Side chains at the interface of a helical minibinder

The target was a dinitrogenase iron-molybdenum cofactor biosynthesis domain-containing protein from a Deltaproteobacteria bacterium: MVGKMSETVVAIPEFNGIVAPRLDCASKIIIAHLQNGQIKDKQELNLNNVNPYQLIGILTEKGVQKVICYHLCRRDWYSLRANGIEVMARISGNVEEILKNLAAGKLSTSNAIPFWRKGTDGICRGKGRSRRGRRGRRWEQD

The starting design, and first lead, was a 70-residue minibinder: QNPRITAEEYWDLILFFVEQEENLFRFYRRMAKRGNIPESVAYRLYEKELRIIYRRMREVQRRYRRQQQQ

Computed backbone of the complex, before any changes:
Amino acid sequence: MVGKMSETVVAIPEFNGIVAPRLDCASKIIIAHLQNGQIKDKQELNLNNVNPYQLIGILTEKGVQKVICYHLCRRDWYSLRANGIEVMARISGNVEEILKNLAAGKLSTSNAIPFWRKGTDGICRGKGRSRRGRRGRRWEQD
Amino acid sequence: QNPRITAEEYWDLILFFVEQEENLFRFYRRMAKRGNIPESVAYRLYEKELRIIYRRMREVQRRYRRQQQQ
């Protein structure tokens, strides 16, 4: 390993220590700084007076690189990704444990996508729709 | 007049709406794949019903947020 001091800044919508059911209905979001396999800092943001556009701006200002959530709408998925923020969906459970697993490199990203965005198998992979037509919101994109 | 929604009830309701959204998606996708209705029709029906789910969910969210302010 090169002696690089990397930091991961992650945001998780939260309710009573548990990942909230969906990002756009959460009342709180935890922003954590992970470095050297450890949780270095955590802060809590109240979202009750924050609209979706304001949230993206806040996450960007705080340097958030990754959002971990259970569910989110298409608008939020595309907006976060358009701003360079990785999204891990279908993650549930205790926020502290998730943060520890992420810091330890134990959190899988391979199937962490929303049900309406599910990855394609080999038959659907490489179809030209995402490259050849207009779309992105059709059934075949599962 | 309206009973207050606890944080746990709010969480449960939002999760229920997520489940409804997923069930709706799977239902119309299956109908289209099986040929019961044309794909374009299935997608439009799905979107129409999805908007209804979101409207109801947003009503719950607005009520809860208003409650949290007072």

The site consisted largely of loops. Binder helix 1 ran from target Phe15, Pro21 and Cys25, past Arg22 and His71, to the aromatic Phe115, Trp116 and Trp139. Helix 2 shared several of these and also reached target Asp24 and Cys73. All structures and changes in binding were computed, not measured.

In the first trial, Y10F appeared strongly detrimental to predicted binding. Binder Tyr10, on helix 1, had hydrogen-bonded to the backbone of target Cys25, whereas phenylalanine kept no steady contact. The two differ by only a hydroxyl, which suggested that this group anchored the ring.

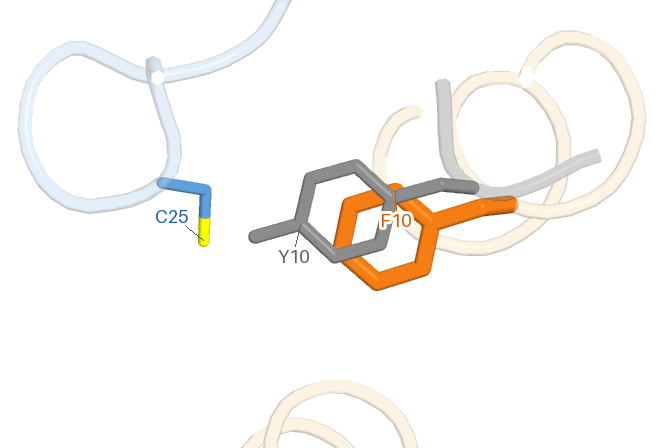
Y10F beside target Cys25, with the old side chain in gray, the new in orange and the target in blue. In every panel, a dashed line is a polar contact in that particular model; a bond that most other predictions lack is treated as absent in the text.

Modelled engagement of the target by the D12N variant waned. Neither side chain at this helix 1 position made steady target contact, yet the pose shifted and binder Glu21 lost its hydrogen bond to target His71. The contacts did not explain why removing the charge moved the binder.

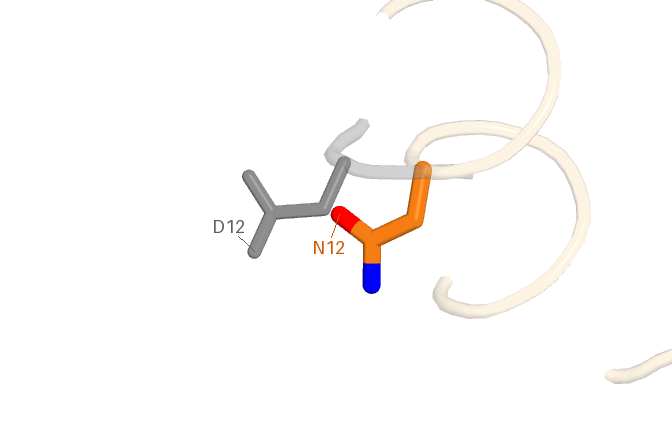
D12N, with no target residue near enough to draw.

For V18E, the prediction was much worse binding. Binder Val18, on helix 1, had rested against target Arg22 and His71, and the variant could not be placed reliably. Despite the nearby arginine, this spot probably lacked the room or solvent that a carboxylate needs.

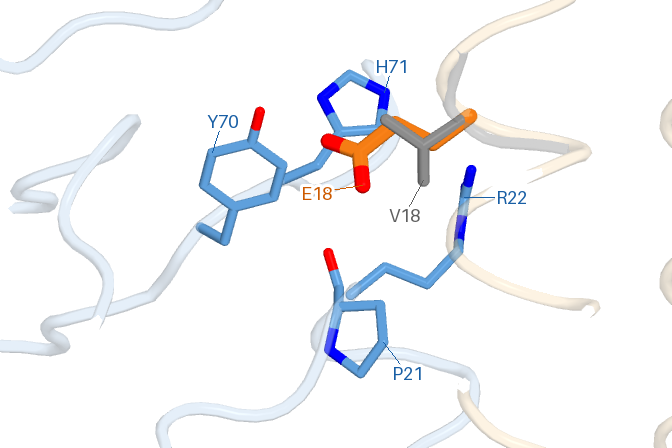
V18E laid onto the earlier pose, among target Pro21, Arg22, Tyr70 and His71.

E8R/Y10V was computed to be highly unfavorable for binding. On helix 1, it reversed the charge of Glu8, which only grazed target Phe15, and removed the tyrosine that bonded to target Cys25. No dependable pose emerged, and this trial alone could not apportion the loss.

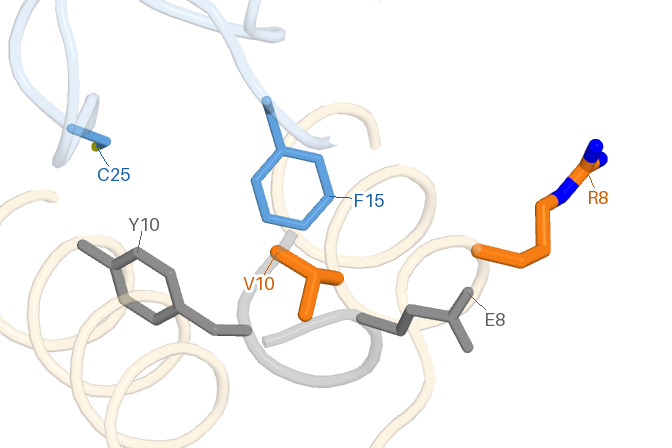
E8R/Y10V near target Phe15 and Cys25.

Y43F left predicted engagement comparable to that of the current lead. Binder Tyr43, on helix 2, had lain against target Arg137 and Trp139, and phenylalanine met Arg138 and Trp139. In this setting the ring seemed sufficient without its hydroxyl, but the substitution was not kept.

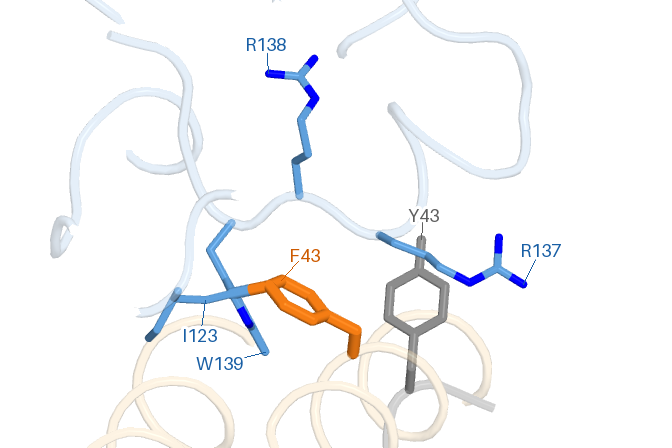
Y43F with target Ile123, Arg137, Arg138 and Trp139.

A42V appeared very damaging to modelled binding. Binder Ala42, on helix 2, had just brushed target Trp139. Valine found no steady contact, the pose moved, and binder Phe25 and Glu39 both parted from that tryptophan. A branched side chain may have crowded this spot or suited the helix less well.

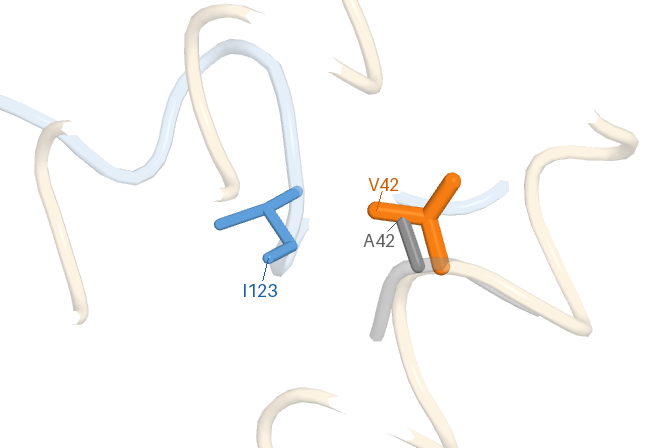
A42V near target Ile123, with the old binder laid onto the new pose.

Predicted engagement by the M57I variant fell sharply. Binder Met57, on helix 2, had spanned target Arg22 and Cys25. Isoleucine reached only the arginine, to which binder Tyr54 also lost its hydrogen bond. The longer, more flexible methionine probably fitted this surface better.

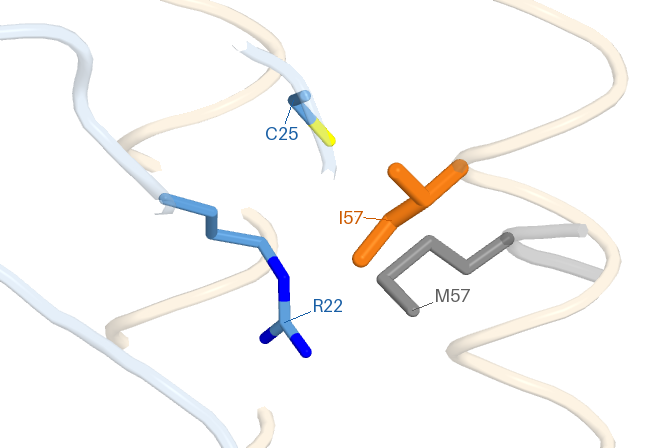
M57I beside target Arg22 and Cys25.

For F25K/E39Q, the computed verdict was far worse, and the pose was uncertain. Binder Phe25, on helix 1, had nestled among target Phe115, Trp116 and Trp139, and Glu39 on helix 2 had also touched Trp139. Replacing a ring with a charge in that cluster was a plausible cause, but neither substitution was tested alone.

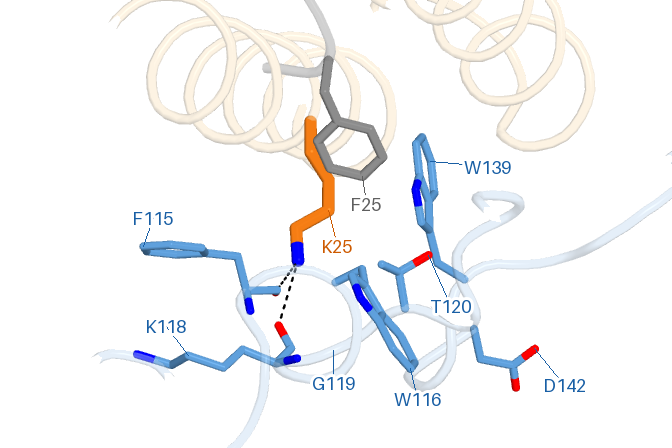
F25K with nearby target residues, including Phe115, Trp116 and Trp139.

I14Q/S40A was favorable for predicted binding and became the current lead. On helix 1, Gln14 kept the isoleucine's contacts with target Pro21 and Cys25 but not Arg22. Position 40, on helix 2, had no steady target contact before or after. Binder Tyr10 gained contact with target Phe15, while binder Gln61 switched its hydrogen bond from the backbone of target Asp24 to its side chain, and binder Arg65 bonded to that backbone. Glutamine may have suited the partly polar surroundings and alanine may have steadied the helix, but their shares could not be separated.

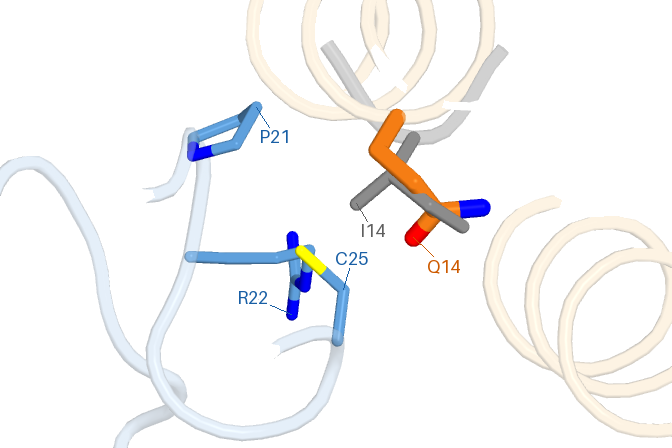
I14Q beside target Pro21, Arg22 and Cys25.

E22L greatly reduced modelled engagement relative to this new lead. Binder Glu22, on helix 1, had formed a salt bridge with target Arg90 and leaned on Phe115. Leucine gave no reliable pose, suggesting that a nonpolar side chain could not replace the charge pair.

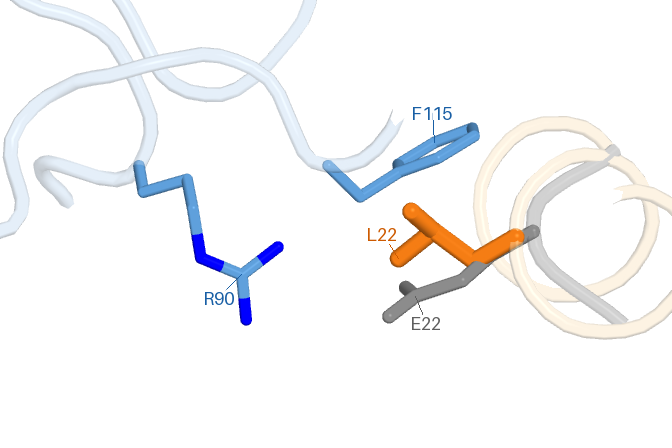
E22L laid onto the earlier pose, near target Arg90 and Phe115.

A7Y appeared detrimental to computed binding. Binder Ala7, early in helix 1, had sat against target Phe15. Tyrosine kept that contact, bonded to the same residue's backbone and reached target Asn16, but binder Arg58 lost its salt bridge to target Asp24. The added bulk may have bought local contacts at the expense of fit elsewhere.

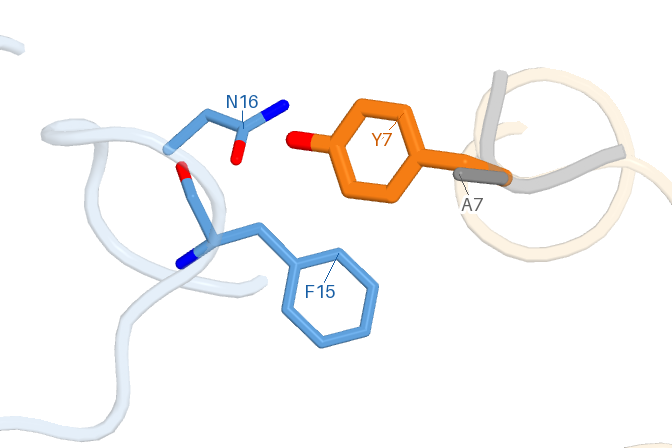
A7Y beside target Phe15 and Asn16.

Expected engagement by the Y10V variant dropped steeply. Valine held neither the tyrosine's contacts with target Phe15 and Cys25 nor its hydrogen bond, and binder Arg58, Gln61 and Arg65 lost their polar links to target Asp24. As with phenylalanine, the loss pointed to a need for tyrosine's reach and hydroxyl.

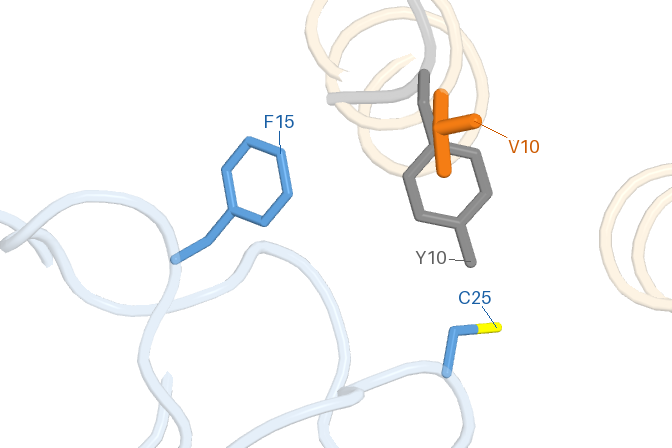
Y10V near target Phe15 and Cys25.

For Y46M/R65Q, the prediction was far weaker binding. On helix 2, Tyr46 had lain against target Trp139 and Arg65 had bonded to the backbone of target Asp24. Their replacements made only glancing contacts. The pose shifted, and binder Tyr54 and Gln61 lost hydrogen bonds to the target. Either substitution, or both, could have been responsible.

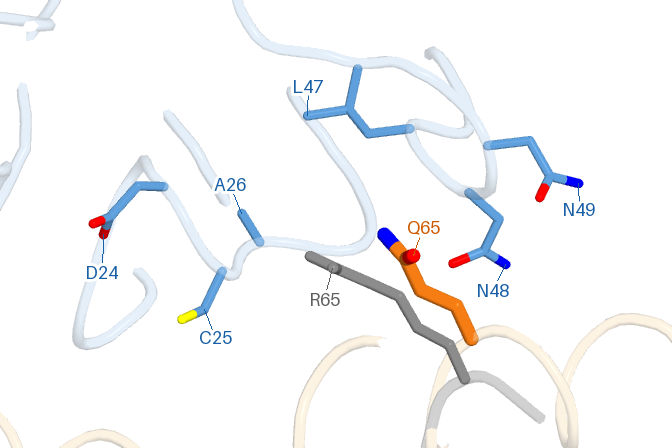
R65Q with nearby target residues, including Asp24, Asn48 and Asn49.

Y10F/E22S was strongly unfavorable for modelled binding and yielded no trustworthy pose. It stripped helix 1 of both the hydroxyl that bonded to target Cys25 and the charge that paired with target Arg90. Y10F had already been costly alone, so the serine's effect remained unknown.

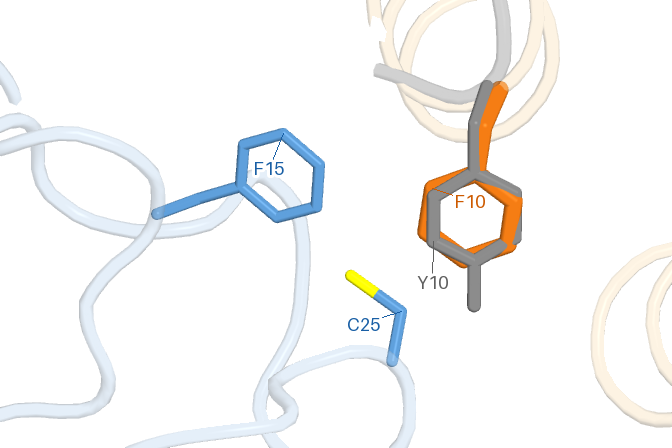
Y10F laid onto the earlier pose, near target Phe15 and Cys25.

The effect of Y54H was predicted engagement on a par with the current lead, which stayed in place. Binder Tyr54, on helix 2, had hydrogen-bonded to target Arg22 and touched Cys73, while histidine only skimmed both. New contacts, from binder Gln14 to target Arg22 and binder Met57 to target Cys25, may have compensated.

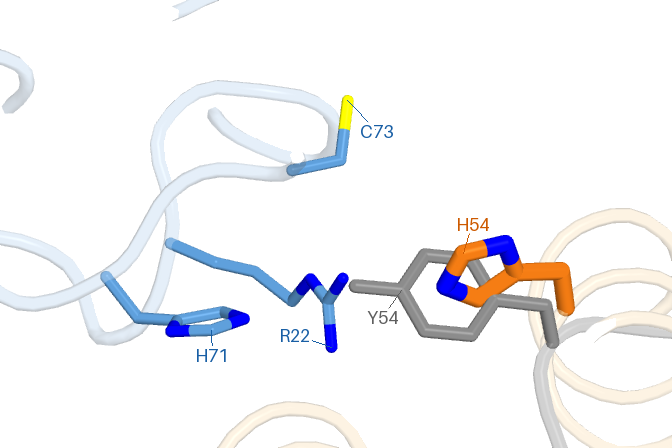
Y54H among target Arg22, His71 and Cys73.

E22D appeared beneficial to predicted binding and joined I14Q/S40A in the current lead. Aspartate kept the salt bridge to target Arg90 while giving up contact with Phe115. Binder Tyr43 and Tyr46 now met target Trp116, and binder Glu47 paired with target Arg74. Taken with the leucine result, this suggested that the charge mattered and that a shorter acid let helix 2 settle more favorably.

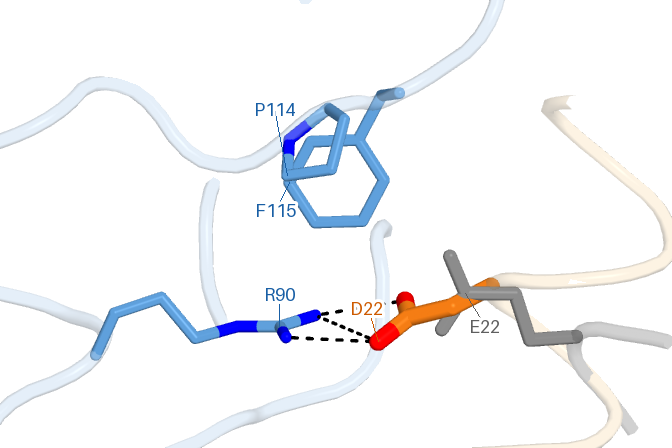
E22D with target Arg90, Pro114 and Phe115.

Computed engagement by the E21A variant waned severely. Binder Glu21, on helix 1, had made a salt bridge to target Arg22 and a hydrogen bond to target His71. Alanine could supply neither, which probably explained why no convincing pose was found.

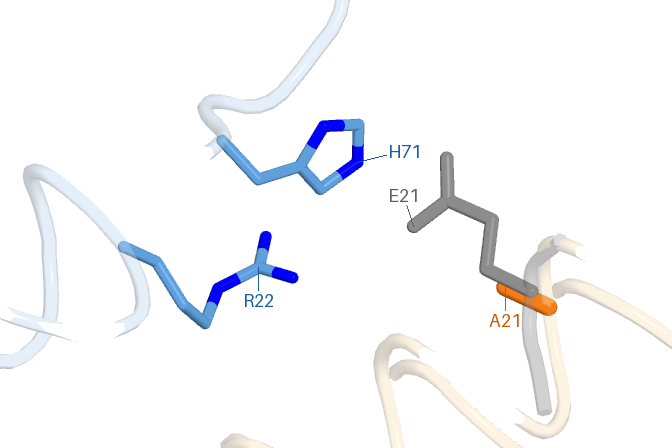
E21A laid onto the earlier pose, beside target Arg22 and His71.

The best design overall was I14Q/S40A/E22D, with a confidently modelled interface and better predicted binding than the start: QNPRITAEEYWDLQLFFVEQEDNLFRFYRRMAKRGNIPEAVAYRLYEKELRIIYRRMREVQRRYRRQQQQ

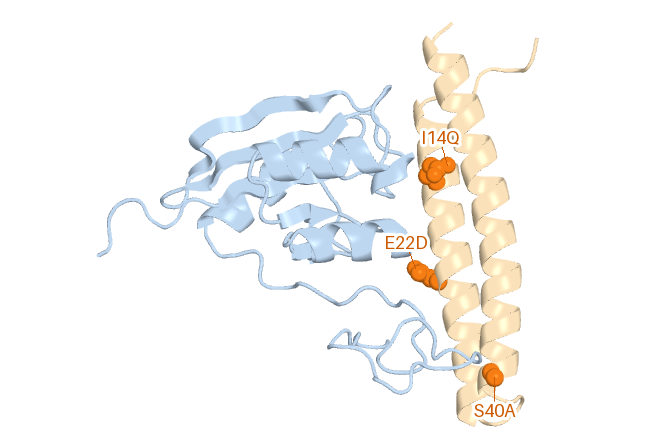
The final complex, with the target in pale blue, the binder in pale orange and the I14Q/S40A/E22D side chains as orange spheres.

Overall, the predictions favored acids on helix 1 facing the target's arginines: glutamate at binder position 21 for target Arg22 and His71, and aspartate ahead of glutamate at 22 for target Arg90. Elsewhere on the binder they favored tyrosine at 10, although its hydrogen bond was not seen in the final model, along with compact valine at 18 and flexible methionine at 57. Gln14 and Ala40 were supported only as a pair. Binder Phe25 and Tyr46, against target Trp116, seemed worth keeping aromatic, though both were changed only in double substitutions. Binder Trp11 and Leu15 covered the surface around target Pro21 but went untested.

Binder positions 43 and 54 each tolerated another aromatic ring when tried. The predictions argued against enlarging Ala7 or Ala42, putting an acid at 18, shortening Tyr10 or dropping its hydroxyl, and removing the negative charge at 21, 22 or even 12, which had no steady contact with the target.